# A nanobody against a Maf-like protein

The target, a Maf-like protein or one domain of it: MKIMILGSMSFSKEMMAAKAELERLGHVVNLPCDIDLHLGDNNLIDDLEKDLEHCKENQILRRCFNLLSESDAVLLLNYPKNRIDGYVGTSSLMELGIAYHLNKKIFIMNQIPDARTHRWAHEINVMEPVIINKNLNLIK

The starting binder, a 116-residue nanobody: QVQLQESGGGLVQAGGSLRLSCVASGRSVSDNLMVWFRQAPGKERKFVAAIYKGVTLYAESVKGRFTISRDNAKNTVHLQMNSLKPEDTAVYYCHSYDEESKKGYWGKGTQVTVSS

A model of the two together, with the target as the first chain:
Amino acid sequence: MKIMILGSMSFSKEMMAAKAELERLGHVVNLPCDIDLHLGDNNLIDDLEKDLEHCKENQILRRCFNLLSESDAVLLLNYPKNRIDGYVGTSSLMELGIAYHLNKKIFIMNQIPDARTHRWAHEINVMEPVIINKNLNLIK
Amino acid sequence: QVQLQESGGGLVQAGGSLRLSCVASGRSVSDNLMVWFRQAPGKERKFVAAIYKGVTLYAESVKGRFTISRDNAKNTVHLQMNSLKPEDTAVYYCHSYDEESKKGYWGKGTQVTVSS
């Protein structure tokens, strides 16, 4: 299956590990379009003005949506971040919405938080994702 | 104090090979993400290859030609560059980001020049 990995660039090491294992299982795997910049720039995530210029000049959002449209499935890596177990950022939520619209299979690595404490989790539940609980063999 | 020192650059004819080394001090290559970047004149730094605990990642332009590896005993990361092209001409930088200190460490770079 052709799989696009989604998630915060804070999870870049986990993305590399997931890609390697999914490829060993026979999938074709793509990482986020701008992962290479985040591997070298520890402050890019926190500099909104610099990130905005980068994303506009390099068509990052358009490229990511195109890559997603070419995929069979998405796998969201929702590890702990900002004191939230199962963290999902705004850009990842947008990509899930596009994947749902395009009828792509949606897999999520870990449980998402209770929607009563994190309203955005309700929107993800509406999409009926498959929670794999670290079992990559569930991705079929 | 963390230091990264690149070596192994030079002038080579197209189709040739070079092996770059990055010796780290103050930081273990076995436990940390290690990355090679390159910067051509007048261009931004671009990702080349990364290694983290045996897992590797390559830029599409070098896949199949370059191999990243590490020697834990010498605390060194290598970049084996085969089938070199003039487009590979750049200064090559070794890089590691430390999540605990939230600091990125860069070497001073080593020049690779590929002539036609």

Numbering runs sequentially along each chain, not by an antibody scheme. All structures and binding effects here are computational predictions, not experimental measurements.

The site includes a target helix bearing Lys13, Met16 and Ala20, and a stretch from Leu31 to Asn42. Among the binder's CDR loops, CDR1 sets Leu33 against Met16, while CDR2 places Tyr52 on Lys13, Val55 on Met16 and Ala20, and Leu57 on Met16 and Leu31. In CDR3, His95 hydrogen-bonds to the target's Gly40 backbone and Tyr97 rests on Asn42. The binder's framework adds Phe37 against Gly40 and Phe47 against Asp36 and Leu39.

## The margins of CDR1 and CDR3

With N32D, engagement with the target likely remains steady. Neither asparagine nor aspartate makes a lasting target contact from this CDR1 position. The starting sequence remains the incumbent, the best design so far and the base for the next substitution.

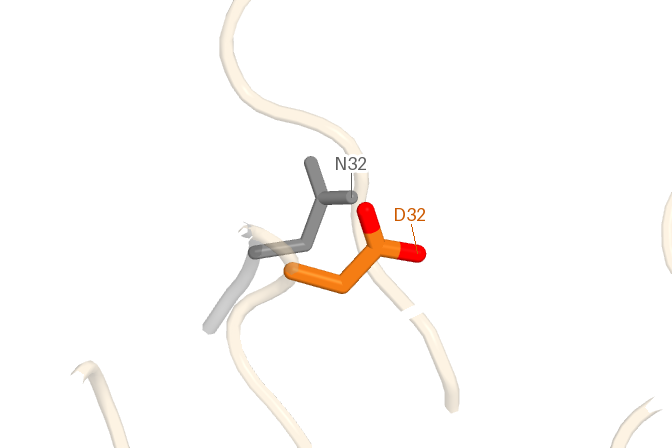
N32D is shown with the old side chain gray and the new one orange; target residues, blue in the close-ups, are too distant to appear here. Throughout, dashed lines are the polar contacts of just the one model drawn; some don't hold up in repeat predictions, and the text doesn't count them.

Under G104N, in CDR3, the interaction is predicted to be essentially unaffected. Gly104 has no stable partner, and asparagine only grazes the target's Asn42, apparently adding too little to matter. The incumbent stays.

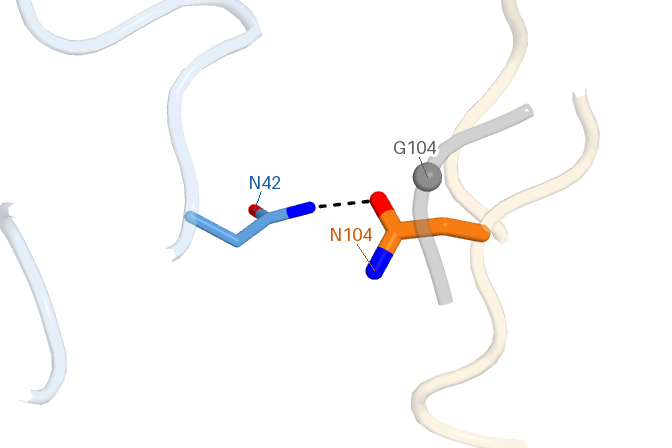
G104N is shown beside the target's Asn42.

For G104S, the computed verdict is neutral. The smaller polar side chain just brushes the target's Gly40, and it is not kept either.

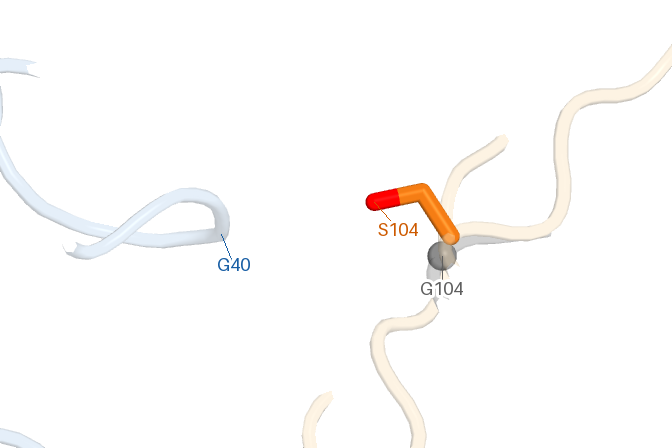
G104S is shown near the target's Gly40, with the old binder laid onto the new pose.

## CDR2 and the target helix

The next design carries L57F, and its predicted grip is greatly loosened. Leu57 lies against the target's Met16 and Leu31, whereas the variant has no reliable placement. Phenylalanine is also hydrophobic, so its bulk or flat shape may be the difficulty. Leucine stays.

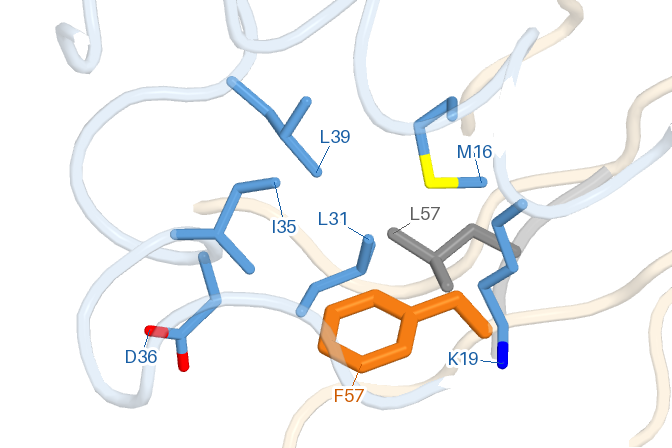
L57F is shown among the target's Met16, Lys19, Leu31, Ile35, Asp36 and Leu39.

With Y52H, engagement likely fades. Tyr52 rests on the target's Lys13, and histidine's smaller ring may offer less packing surface, though the variant's pose is too uncertain to confirm this. The incumbent keeps tyrosine.

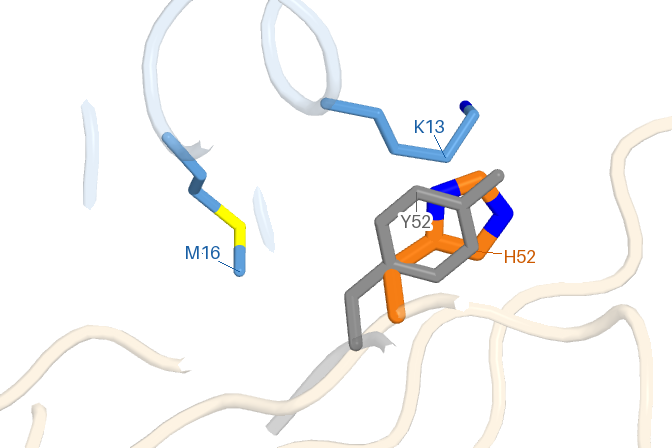
Y52H is shown with the target's Lys13 and Met16.

## Along the helix from Lys13 to Ala20

Under E99L, in CDR3, the modelled interaction is favoured. Glu99 only skims the target's Ser10 and Lys13, while leucine settles against Lys13, plausibly using the hydrocarbon stem beneath lysine's charged tip.

The binder also shifts. Its Tyr52 moves from Lys13 to Ala17 and Ala20, and Tyr97 reaches Lys13, while Val55 loses Met16 and Leu57 loses Leu31. The benefit may therefore extend beyond the leucine's own contact. This design becomes the incumbent.

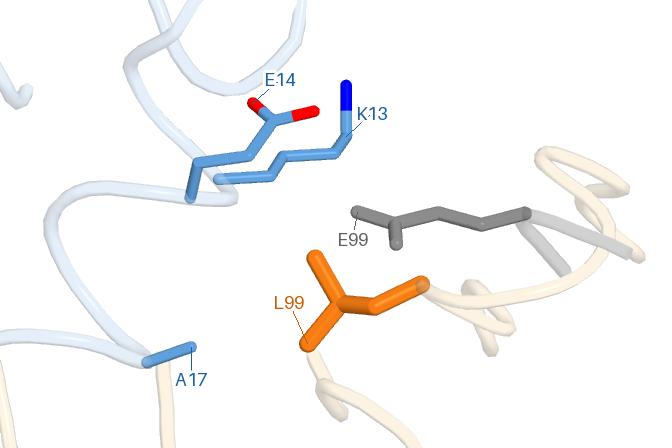
E99L is shown with the target's Lys13, Glu14 and Ala17, with the old binder laid onto the new pose.

For K53R, in CDR2, the predicted verdict is neutral. Lys53 scarcely reaches the target's Ala20, and arginine preserves the charge without finding a steady partner. The substitution is dropped.

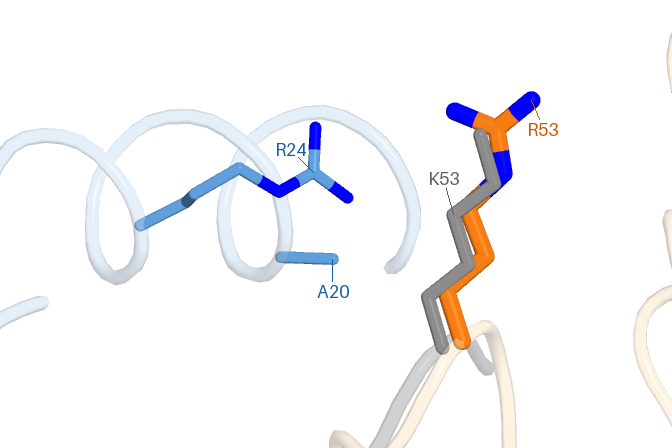
K53R is shown with the target's Ala20 and Arg24.

L33V alters CDR1, and the computed grip tightens. Leu33 now contacts the target's Lys13 and Met16, and the shorter valine keeps only Lys13. Elsewhere, however, the binder's Ala50 gains Met16, Leu57 regains Leu31 and Leu99 reaches Glu14. Trimming one side chain may let its neighbours sit closer. L33V joins E99L in the incumbent.

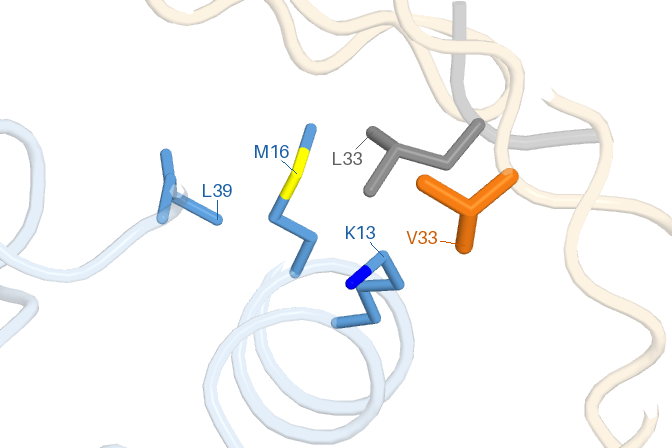
L33V is shown with the target's Lys13, Met16 and Leu39.

## The hydrophobic patch and CDR3

With L57K, engagement likely fades sharply. Leu57 by now nestles among the target's Met16, Leu31, Ile35 and Leu39. With lysine, the pose shifts and only Met16 and Leu31 remain in contact. Placing a charge in this hydrophobic patch is probably costly, and leucine is retained.

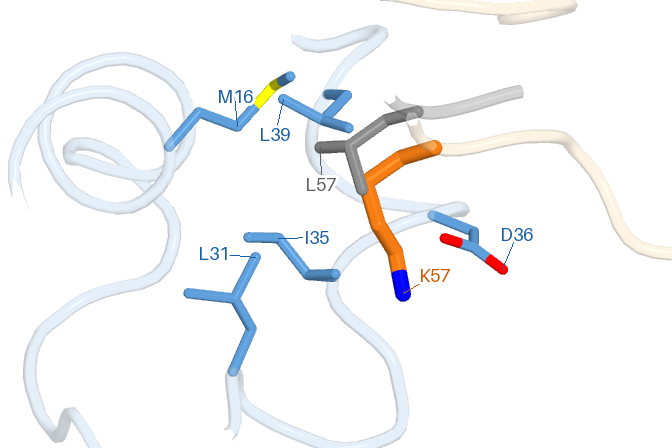
L57K is shown among the target's Met16, Leu31, Ile35, Asp36 and Leu39.

Under G104D, the interaction is predicted to be favoured. Neither glycine nor aspartate holds a steady target contact, so the contacts do not explain the gain. The earlier neutral results for asparagine and serine might point to charge, but they come from a different incumbent. G104D is carried forward with E99L and L33V.

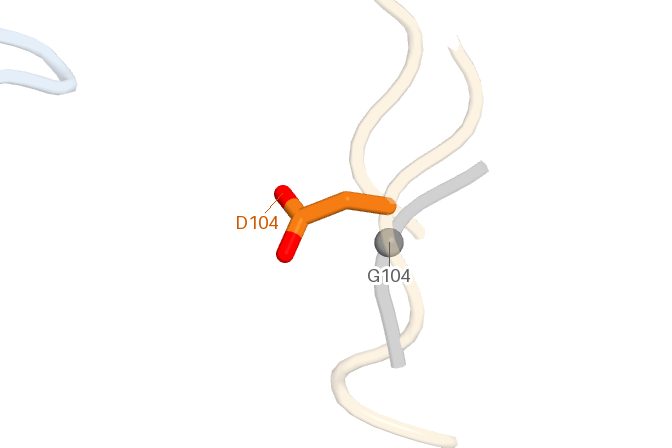
G104D is shown with no target residue near enough to draw.

For Y97K, in CDR3, the computed verdict is strongly unfavourable. Tyr97 lies against the target's Lys13 and Glu14 and hydrogen-bonds to Glu14. Lysine might seem a natural partner for that glutamate, yet it contacts only Lys13, a like charge.

The binder's Leu57 also loses Ile35 and Leu39. Its Leu99 picks up Lys13, and its Glu44 no longer sits close to the target's similarly charged Asp41, but these changes apparently fail to compensate. Tyrosine stays.

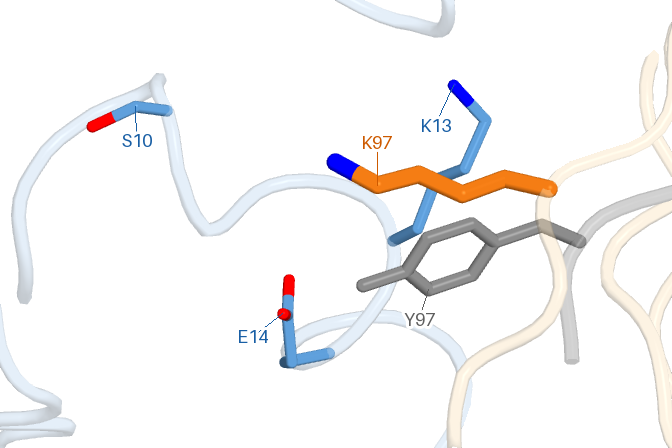
Y97K is shown with the target's Ser10, Lys13 and Glu14.

L57F returns on the current incumbent, and the modelled grip loosens. Phenylalanine reaches the same target residues as leucine: Met16, Leu31, Ile35 and Leu39. The partners alone thus cannot explain the loss, though a rigid ring may fit them less comfortably than a branched chain. The incumbent stands.

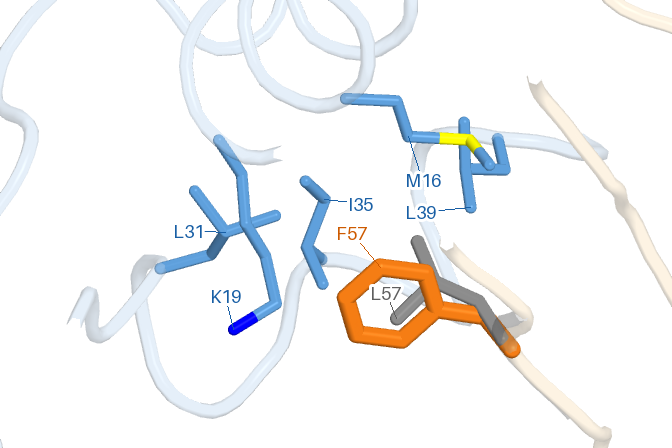
L57F is shown among the target's Met16, Lys19, Leu31, Ile35 and Leu39.

With S101T, engagement likely holds steady. Neither residue maintains contact with the target from this CDR3 position, so the added methyl group seems to have little to do. Serine is kept.

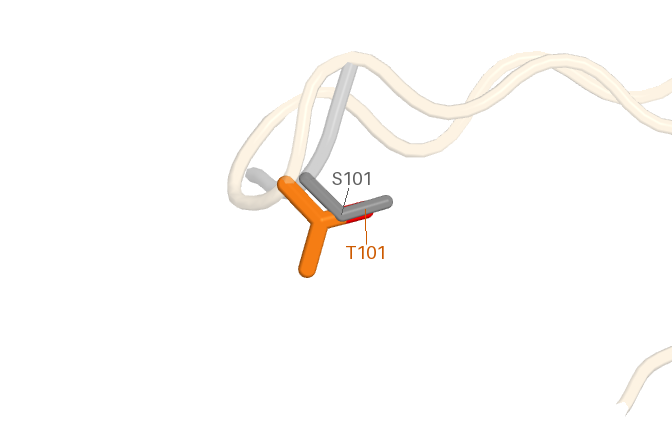
S101T is shown with no target residue in drawing range.

## Across the CDR2 face

Under Y52K, the interaction is predicted to be strongly disfavoured. Tyr52 covers the target's Met16, Ala17 and Ala20, a nonpolar surface that suits a broad ring and offers little to a charge. The lysine variant cannot be placed with confidence and is set aside.

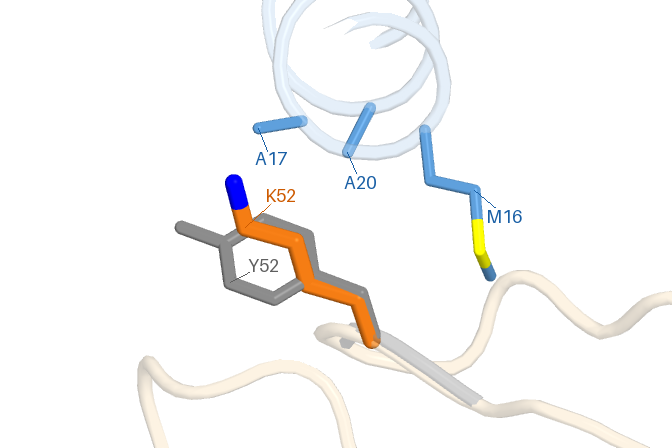
Y52K is shown with the target's Met16, Ala17 and Ala20, with the variant laid onto the earlier design's pose.

For Y52E, the computed verdict is strongly unfavourable. The ring over Met16, Ala17 and Ala20 is again removed, and no dependable pose emerges. Since both charges fare poorly, as does histidine earlier, the likely requirement is tyrosine's large, uncharged surface. Tyr52 stays.

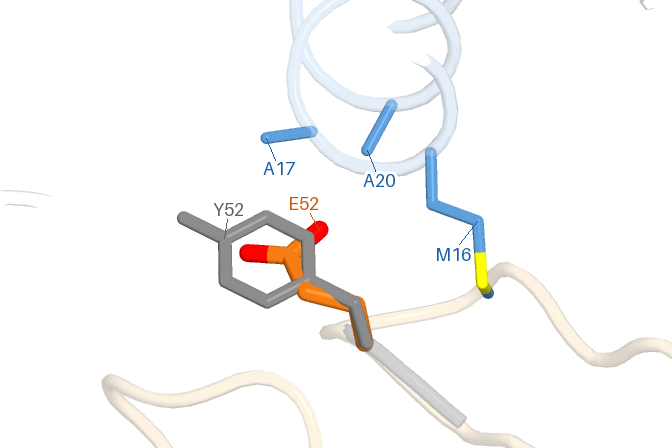
Y52E is shown with the target's Met16, Ala17 and Ala20.

With the binder altered by L57T, its predicted grip loosens. Threonine keeps the target's Leu39 but loses Met16, Leu31 and Ile35, although the binder's Leu99 gains Lys13. Shorter and more polar than leucine, it probably underfills the patch, and it is not adopted.

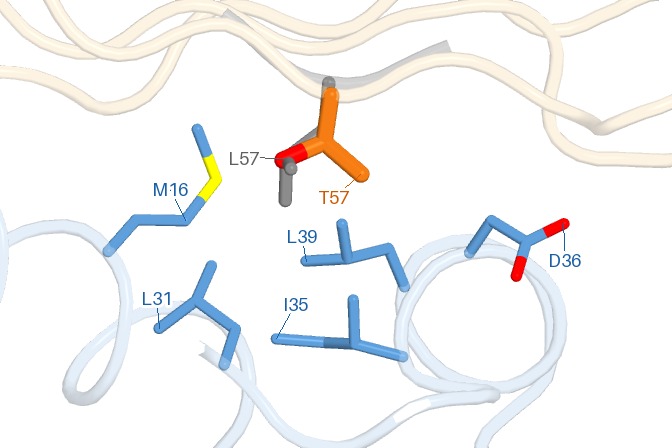
L57T is shown among the target's Met16, Leu31, Ile35, Asp36 and Leu39.

With A59G, engagement likely remains much the same. Alanine and glycine both merely brush the target's Asp36, suggesting that the methyl group contributes little. The binder's Leu99 gains Lys13 without evident benefit, and the incumbent is unchanged.

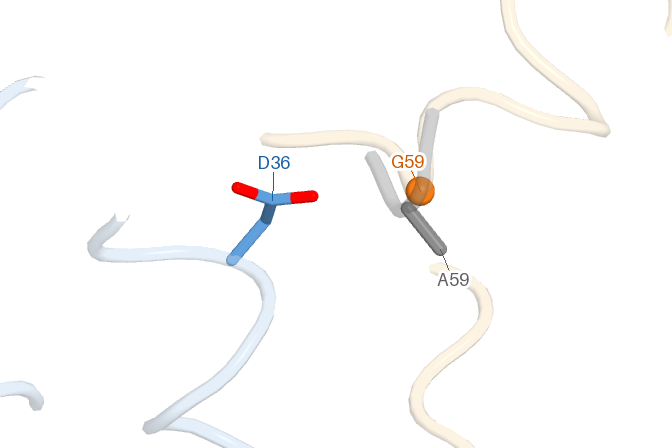
A59G is shown beside the target's Asp36.

## The whole interface

The best design overall combines L33V, E99L and G104D: QVQLQESGGGLVQAGGSLRLSCVASGRSVSDNVMVWFRQAPGKERKFVAAIYKGVTLYAESVKGRFTISRDNAKNTVHLQMNSLKPEDTAVYYCHSYDLESKKDYWGKGTQVTVSS

Its predicted binding is far better than that of the starting design, and its interface is modelled with confidence.

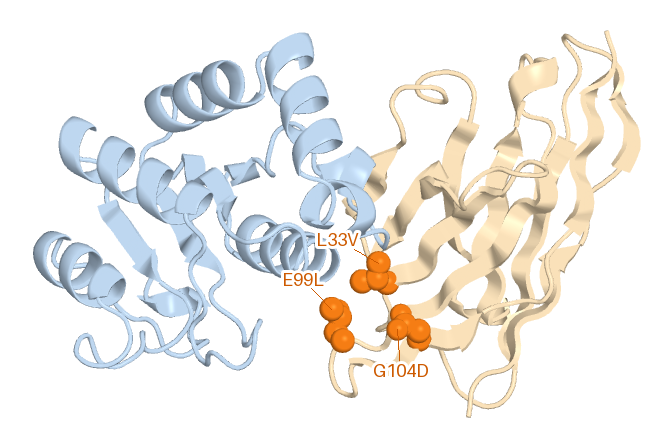
The final complex is shown with the target pale blue, the binder pale orange and the side chains changed by L33V, E99L and G104D as orange spheres.

The predictions favour a binder that covers the target's nonpolar surface with closely fitting side chains. Leucine at binder position 57 suits the patch of Met16, Leu31, Ile35 and Leu39, and tyrosine at 52 suits the helix face of Met16, Ala17 and Ala20. The binder's Ala50, Val55, Phe37 and Phe47 extend this packing, though no substitution tests them.

Around the target's Lys13 and Glu14, the predictions favour tyrosine at 97 for packing and a hydrogen bond, leucine over glutamate at 99, and a compact valine at 33. In the final model, the binder's Leu99 lies on Glu14 and Ala17, and its Lys102 forms a salt bridge with Glu14. Aspartate is preferred at 104 for reasons the contacts leave open.

Conservative substitutions at the peripheral positions 32, 53, 59 and 101 are expected to do little. The changes to avoid, by these predictions, are histidine or either charge at 52, lysine at 97, and a charged, small polar or aromatic side chain at 57.